# Designing an antibody Fv against CyaY

How can antibody loops grip a surface that is partly polar and partly greasy? The site on CyaY, an iron donor protein from Pseudomonadota, mixes charged and amide groups, which need polar partners once buried, with hydrophobic side chains on a helix and nearby strands.

Target sequence: MSENNFDLIAENAIQAIMDKMENAEGAEDMELDLINGVLQAGFEDGSKIIINKQSPARQIWLASPLGPAHFSFDAESQSWRDDRSGEVLERVLERAMSQKLGTTIRLD

Starting Fv, heavy and light chains: VH: EVQLVESGGGLVQPGGSLRLSCVASGFTFSDNSMNWVRQAPGKGLEWLSYINSSGSNTYYADSVKGRFTISRDNAKNSMYLQMNSLRAEDTAVYYCVRGYRLRVGDITFETFDSWGQGTLVTVSS VL: DIVMTQSPLSLPVTPGEPASISCRSSQSLLYFGYSFLDWYLQKPGQSPQLLIYLASNRFSGVPDRFSGSGSGTDFTLKISRVEAEDVGVYYCMQLVPWYTFGQGTRLEIK

Here is the predicted structure of the unmutated complex.
Amino acid sequence: MSENNFDLIAENAIQAIMDKMENAEGAEDMELDLINGVLQAGFEDGSKIIINKQSPARQIWLASPLGPAHFSFDAESQSWRDDRSGEVLERVLERAMSQKLGTTIRLD
Amino acid sequence: EVQLVESGGGLVQPGGSLRLSCVASGFTFSDNSMNWVRQAPGKGLEWLSYINSSGSNTYYADSVKGRFTISRDNAKNSMYLQMNSLRAEDTAVYYCVRGYRLRVGDITFETFDSWGQGTLVTVSS
Amino acid sequence: DIVMTQSPLSLPVTPGEPASISCRSSQSLLYFGYSFLDWYLQKPGQSPQLLIYLASNRFSGVPDRFSGSGSGTDFTLKISRVEAEDVGVYYCMQLVPWYTFGQGTRLEIK
Repeated sequence: MSENNFDLIAENAIQAIMDKMENAEGAEDMELDLINGVLQAGFEDGSKIIINKQSPARQIWLASPLGPAHFSFDAESQSWRDDRSGEVLERVLERAMSQKLGTTIRLD
Repeated sequence: EVQLVESGGGLVQPGGSLRLSCVASGFTFSDNSMNWVRQAPGKGLEWLSYINSSGSNTYYADSVKGRFTISRDNAKNSMYLQMNSLRAEDTAVYYCVRGYRLRVGDITFETFDSWGQGTLVTVSS
Repeated sequence: DIVMTQSPLSLPVTPGEPASISCRSSQSLLYFGYSFLDWYLQKPGQSPQLLIYLASNRFSGVPDRFSGSGSGTDFTLKISRVEAEDVGVYYCMQLVPWYTFGQGTRLEIK
């Protein structure tokens, strides 16, 4: 599965994100699956949030109804940050989940 | 016993091309990623390129990107480095290196456990 | 990308005495509680060999007089009692994102 240390790092980060999403208060109507390194969150209206690694770019990519976001690891903050806005991955994900679930979601 | 044997080094003029080979034995070659690392005479080590176990993914250091191409033939237990547009600063011993998977606690990661003896490339007029 | 800086670059030692080599990375190498840092030894006329992986783990066959410590950005390789066979150049290497080596520390018997 993991073949290089970036793949290891990204896959473990995605697993950690999945764990946070599973434990999020207020997310009971979300269906969550991690299959072959692709994390999917499904909602009642058929929309999805998809998170996967992009090893050639050394990034984690998020697709949601809010649009695509591409995150690079920032070693100083120890967080994955949007390459355009600098926003932390968990904050973007919270916003997307909160919109779909109609309540404020926290992933910390 | 794991063995990695490089070949194909030699003298070449600037702008020339050379193809290095590495033949592996003593392990299941198709299960491991492979790397090229070079060392200029009297200098330190420089990682150049990575290829995953299937050969589907490759990565390059900026110093060689666009000029060097890594490849592998798992049926022949062999890895290659095609070097084009060679420059004097490419003069070095080139090592074939295995990416070896180790488990520590809850993670598996790769390290460079096995190195060939190297093959010398000299780029000179 | 990530710059690895070793000190000293030259380390003359008396046999039987301890030695200490420092390695500093320009960015933290800490992921999941592990520091992605290896140490290698290149003996005269030989290829590099793995000594320590993930900052502190001795590779198979490496004598216990070698130890690695540190976390994040600052790492140390120690030899508790230097032997003649320990002569060579020591390199640290970061494993994340892609591999970069320190400049090397030449350990010599004086």

Numbering is sequential along each chain. All structures and binding outcomes here are computed, not measured. Each variant is built on the running best and compared with it, beginning with the starting design.

## 1. CDR-H2 and CDR-H3

What does heavy-chain Tyr50Gln/Asn52Arg/Phe109Ser do?

Prediction: The variant is a poorer predicted binder. Originally, Tyr50 hydrogen-bonds to the backbone of target Glu3 and rests against Asn4, Asn52 contacts Glu3, and Phe109 grazes target Asn5 and Leu8. Arginine might seem a natural partner for Glu3, but with two rings also removed, the model finds no reliable placement.

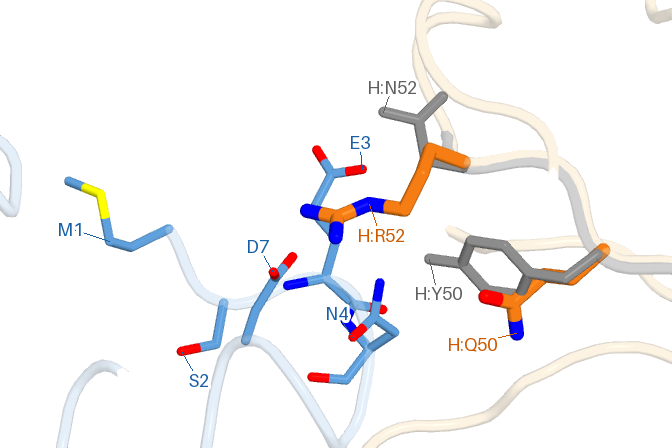
Heavy-chain Tyr50Gln/Asn52Arg overlaid on the earlier pose near target Glu3 and Asn4, with old side chains gray, new ones orange and target residues blue. Dashes in these pictures mark polar contacts in a single prediction; the description keeps to bonds found in a majority of the models.

## 2. CDR-H3 and CDR-L1

How does heavy-chain Glu110Lys with light-chain Phe32Arg fare?

Prediction: The pair is computed to be unfavorable. Glu110 hydrogen-bonds through its backbone to target Asn5, while Phe32 lies against target Ile9 and Asn12. The variant's pose is uncertain; plausibly, charged arginine is a poor substitute for a ring beside isoleucine.

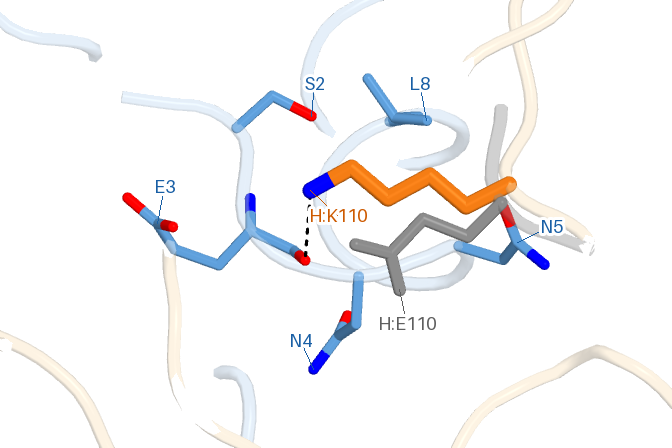
Heavy-chain Glu110Lys near target Glu3, Asn4 and Asn5.

## 3. CDR-H2, CDR-L1 and CDR-L3

What follows from heavy-chain Tyr59Met with light-chain Phe36Leu/Leu95Asp?

Prediction: Binding is less likely, by the model. Tyr59 sits against target Pro56, Phe36 meets target Asn5, and Leu95 brushes that same asparagine. No dependable pose emerges, perhaps because two flat packing surfaces disappear while a charge arrives near the interface.

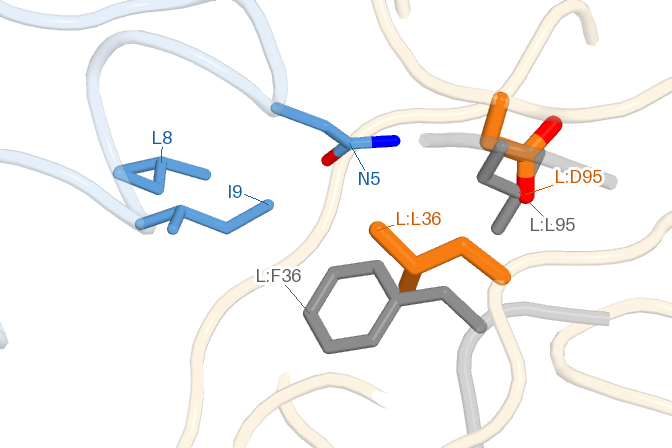
Light-chain Phe36Leu/Leu95Asp near target Asn5, Leu8 and Ile9.

## 4. CDR-H2 and CDR-L1

What about heavy-chain Tyr59Asp with light-chain Tyr31Val/Phe36Asn?

Prediction: This is a poorer predicted binder. Tyr31 covers target Ile9 and Phe73, which valine may be too short to span. The rings facing target Pro56 and Asn5 also give way to small polar groups, and the model cannot settle on a complex.

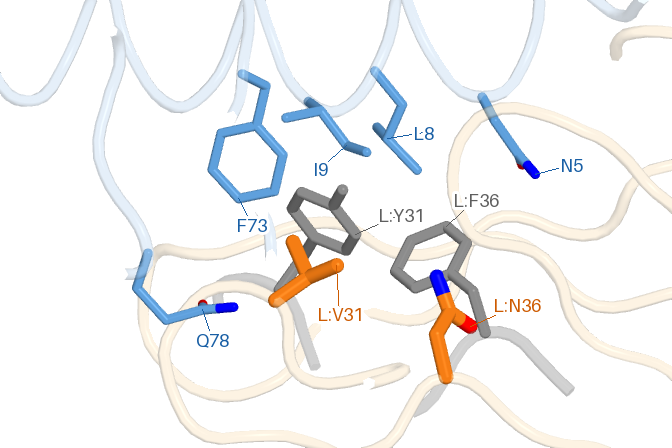
Light-chain Tyr31Val/Phe36Asn near target Asn5, Ile9 and Phe73.

## 5. CDR-H1, CDR-L1 and CDR-L3

How does heavy-chain Ser33Lys with light-chain Tyr31Leu/Trp98Asn compare?

Prediction: The combination is computed to be unfavorable. Ser33 only skims target Glu3, but Trp98 lies across target Asn4 and Arg58. Asparagine offers far less surface, and leucine lacks Tyr31's flat face, either of which could explain the unresolved pose.

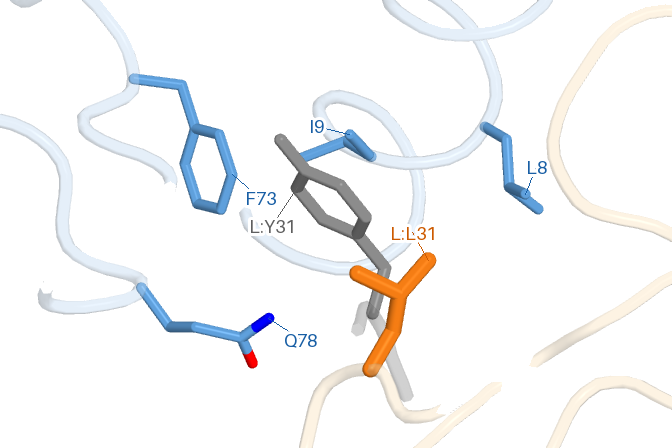
Light-chain Tyr31Leu near target Ile9 and Phe73.

## 6. CDR-L1 and CDR-L3

What does light-chain Tyr31Ile/Trp98Glu do?

Prediction: By the model, the variant is less likely to bind. Glutamate could in principle pair with target Arg58, yet no trustworthy pose appears. Three aliphatic replacements for Tyr31 have now lost, suggesting that target Ile9 and Phe73 prefer a ring, although other mutations accompany each.

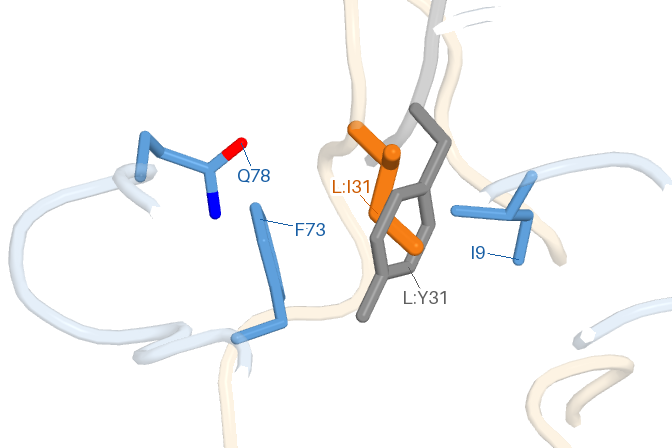
Light-chain Tyr31Ile near target Ile9, Phe73 and Gln78.

## 7. CDR-H2 and CDR-L3

How does heavy-chain Tyr59Lys with light-chain Leu95Phe fare?

Prediction: The result is a poorer predicted binder. Lysine removes the ring beside target Pro56, and phenylalanine adds bulk where leucine just reaches target Asn5. Lost packing or crowding could be why the Fv has no convincing placement.

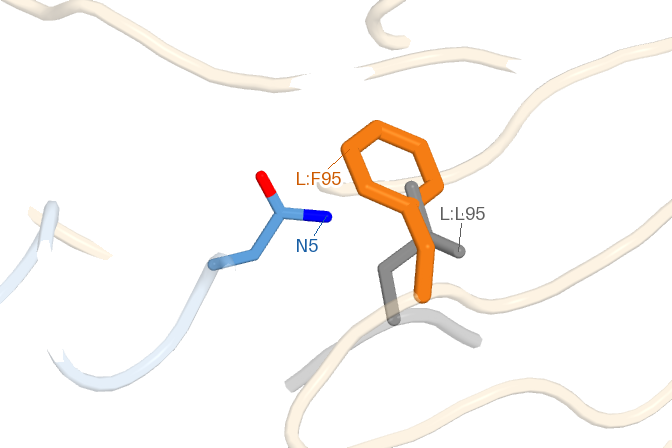
Light-chain Leu95Phe near target Asn5.

## 8. CDR-L1 and CDR-L3

What follows from light-chain Gln27Tyr/Ser28Phe/Tyr99His?

Prediction: These mutations are computed to be unfavorable. Gln27 has no lasting target contact, Ser28 grazes target Ala75 and Gln78, and Tyr99 grazes target Asn5. Such marginal contacts do not explain why the pose becomes uncertain.

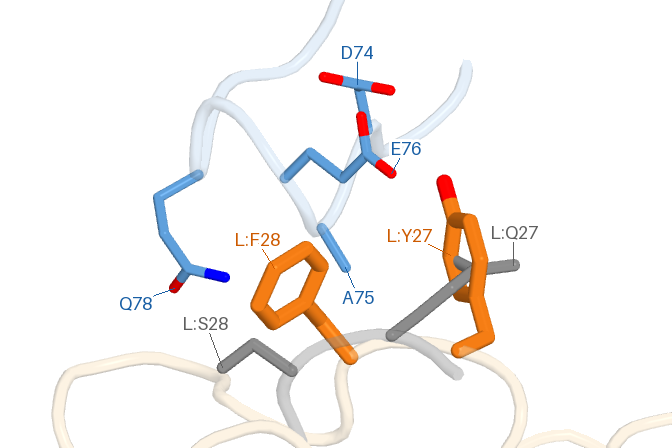
Light-chain Gln27Tyr/Ser28Phe near target Ala75, Glu76 and Gln78.

## 9. CDR-H3 and CDR-L3

What about heavy-chain Glu110Phe with light-chain Tyr99Asn?

Prediction: This is a better predicted binder and becomes the running best. Phe110 keeps the backbone hydrogen bond to target Asn5 and adds packing along Ser2 through Asn5. Asn99 gives up tyrosine's faint contact with Asn5. The added packing may help, but neither mutation is tested alone.

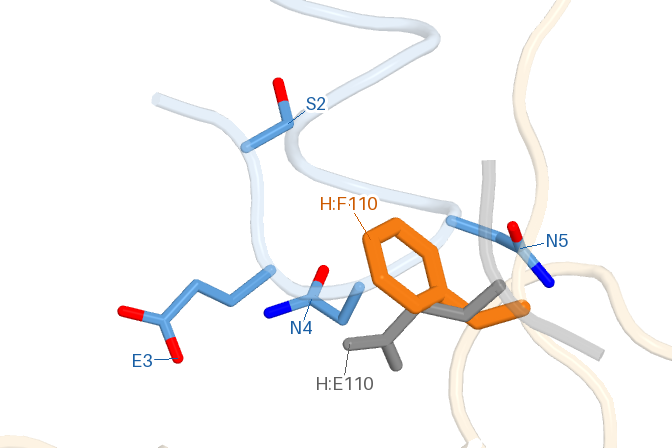
Heavy-chain Glu110Phe near target Ser2, Glu3, Asn4 and Asn5.

## 10. CDR-H3 and CDR-L1

How does heavy-chain Val104Thr with light-chain Ser28Arg compare?

Prediction: The pair is computed to be favorable, and both mutations carry forward. Neither Val104 nor Thr104 contacts the target consistently. Arg28 brushes target Ala75, as serine does, and now also Glu76. Charge attraction is conceivable, but these contacts are too slight to explain the gain.

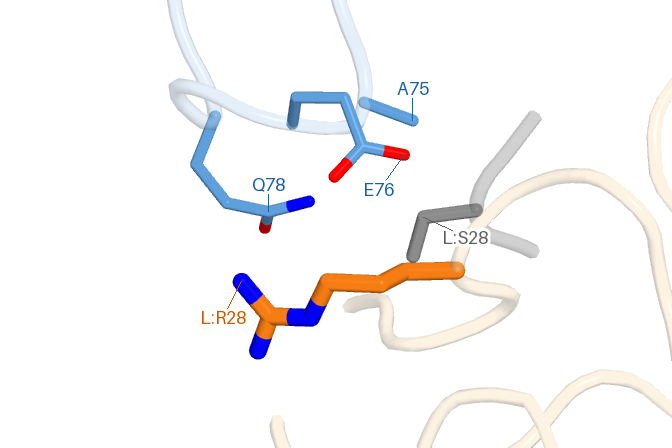
Light-chain Ser28Arg near target Ala75 and Glu76.

## 11. CDR-H1, CDR-H3 and CDR-L3

What does heavy-chain Ser33Lys/Phe110Arg with light-chain Trp98Glu do?

Prediction: The variant is far less likely to bind, by the model. In the running best, Ser33 hydrogen-bonds to the backbone of target Glu3, Phe110 lines target Ser2 through Asn5, and Trp98 meets target Asn4. Putting long, charged side chains at all three positions may disrupt this fit, and no reliable pose remains.

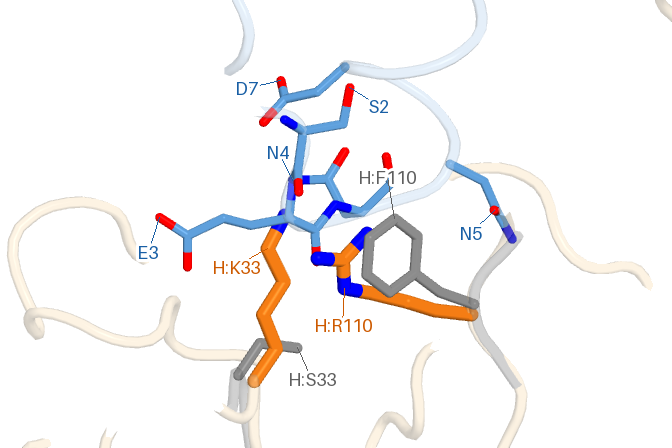
Heavy-chain Ser33Lys/Phe110Arg overlaid on the earlier pose near target Ser2 through Asn5.

## 12. CDR-H3 and CDR-L1

How does heavy-chain Thr108Ser with light-chain Arg28Met/Leu30Thr fare?

Prediction: It is a much poorer predicted binder. Met28 presses more closely on target Ala75 but loses arginine's brush with Glu76. Ser108 and Thr30 keep their predecessors' faint contacts with target Leu8 and Gln78, respectively. Heavy-chain Tyr50 loses a hydrogen bond to target Asn4, while heavy-chain Asn52 gains one to Glu3 and Ile107 settles against Leu8. These exchanges do not account for so large a drop.

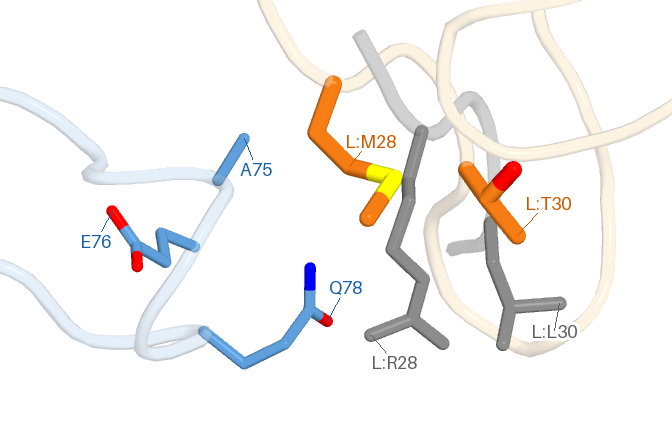
Light-chain Arg28Met/Leu30Thr near target Ala75, Glu76 and Gln78.

## 13. CDR-H3 and CDR-L1

What follows from heavy-chain Phe110Glu with light-chain Arg28Ser/Phe36Tyr?

Prediction: Binding is more likely, by the model, and this becomes the running best. Two mutations restore starting residues: Glu110 sheds the ring's packing but keeps the backbone bond to target Asn5, and Ser28 only grazes target Ala75. Tyr36, a ring with a polar tip, reaches target Ile9 as well as Asn5.

The pose shifts. Light-chain Leu30 now meets target Gln78, while Phe32 gains contact with target Phe73 and a backbone hydrogen bond to Gln78. Heavy-chain Tyr50 and Ser53 lose hydrogen bonds to target Asn4 and Glu3, respectively, and Tyr59 leaves target Ser55. The light chain's gains may outweigh these losses.

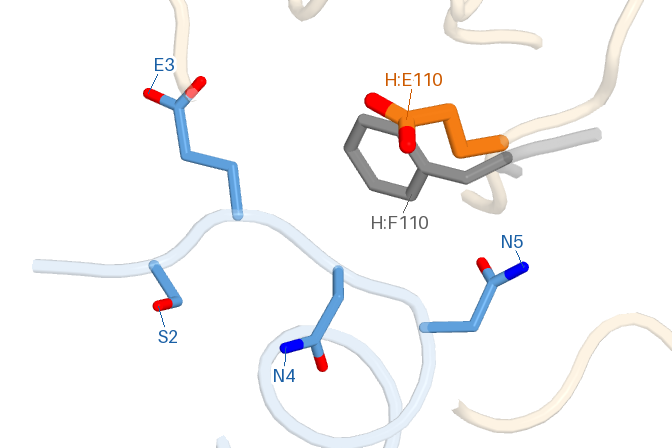
Heavy-chain Phe110Glu near target Ser2, Glu3, Asn4 and Asn5.

## 14. CDR-H2, CDR-L1 and CDR-L3

What about heavy-chain Asn57Ser with light-chain Tyr31Phe/Pro97Tyr?

Prediction: The variant is a better predicted binder, and all three mutations are kept. Ser57 hydrogen-bonds to target Glu3, where asparagine has no stable contact. Phe31 still covers target Ile9 and Phe73, suggesting that the hydroxyl is dispensable.

Tyr97 lies against target Phe6 and Arg58, giving up proline's contacts with Asn4 and Asn5 and its backbone bond to Arg58. Next door, light-chain Val96 gains packing and a backbone-to-backbone hydrogen bond with target Phe6. Removing proline may let the loop adjust, though the credit cannot be divided among the mutations.

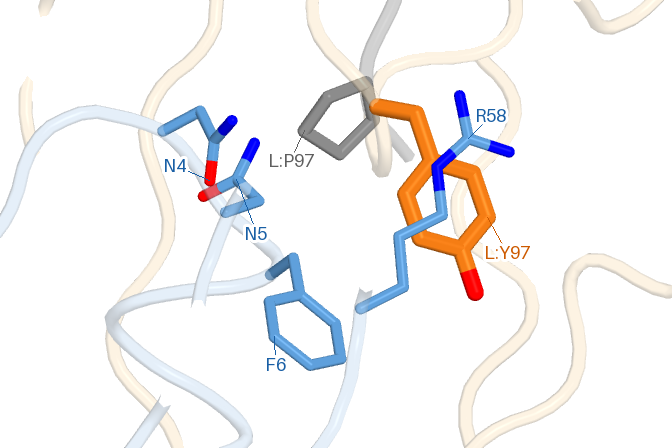
Light-chain Pro97Tyr near target Phe6 and Arg58.

## What the target wants

Variant 14 is the overall best, a far better predicted binder than the start, with a confidently modelled interface. It carries heavy-chain Asn57Ser/Val104Thr and light-chain Tyr31Phe/Phe36Tyr/Pro97Tyr/Tyr99Asn.

Final Fv: VH: EVQLVESGGGLVQPGGSLRLSCVASGFTFSDNSMNWVRQAPGKGLEWLSYINSSGSSTYYADSVKGRFTISRDNAKNSMYLQMNSLRAEDTAVYYCVRGYRLRTGDITFETFDSWGQGTLVTVSS VL: DIVMTQSPLSLPVTPGEPASISCRSSQSLLFFGYSYLDWYLQKPGQSPQLLIYLASNRFSGVPDRFSGSGSGTDFTLKISRVEAEDVGVYYCMQLVYWNTFGQGTRLEIK

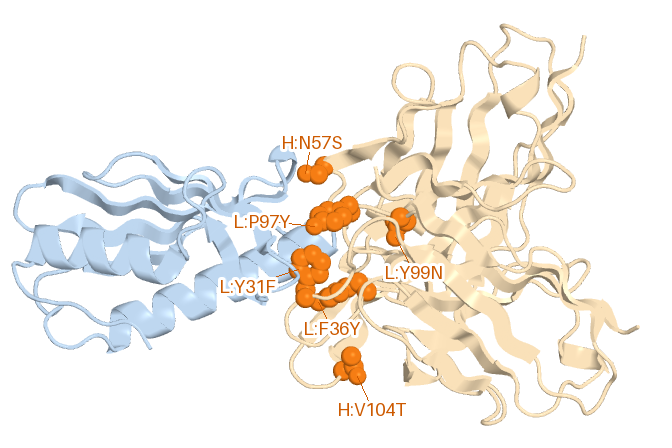
The whole final complex, with the target pale blue, the binder pale orange and side chains that differ from the start as orange spheres.

The predictions favor aromatic side chains on the light chain: positions 31 and 32 over target Ile9 and Phe73, 36 against Asn5 and Ile9, 97 against Phe6 and Arg58, and tryptophan at 98 beside Glu3 and Asn4. On the heavy chain, they favor hydrogen-bonding hydroxyls at 50 and 57 around target Glu3, with the ring of Tyr59 alongside.

Backbone hydrogen bonds complete the modelled interface, running from heavy-chain 110 and light-chain 95 to target Asn5, light-chain 96 to Phe6, and light-chain 30 and 32 to Gln78. Both glutamate and phenylalanine support the bond from position 110.

The predictions argue against replacing the rings at heavy-chain 50 and 59 or light-chain 31, 32, 36 and 98 with non-aromatic side chains. They also disfavor positive charges at heavy-chain 33, 52 and 110, despite the nearby target Glu3. Every variant combines mutations, so these preferences remain inferences.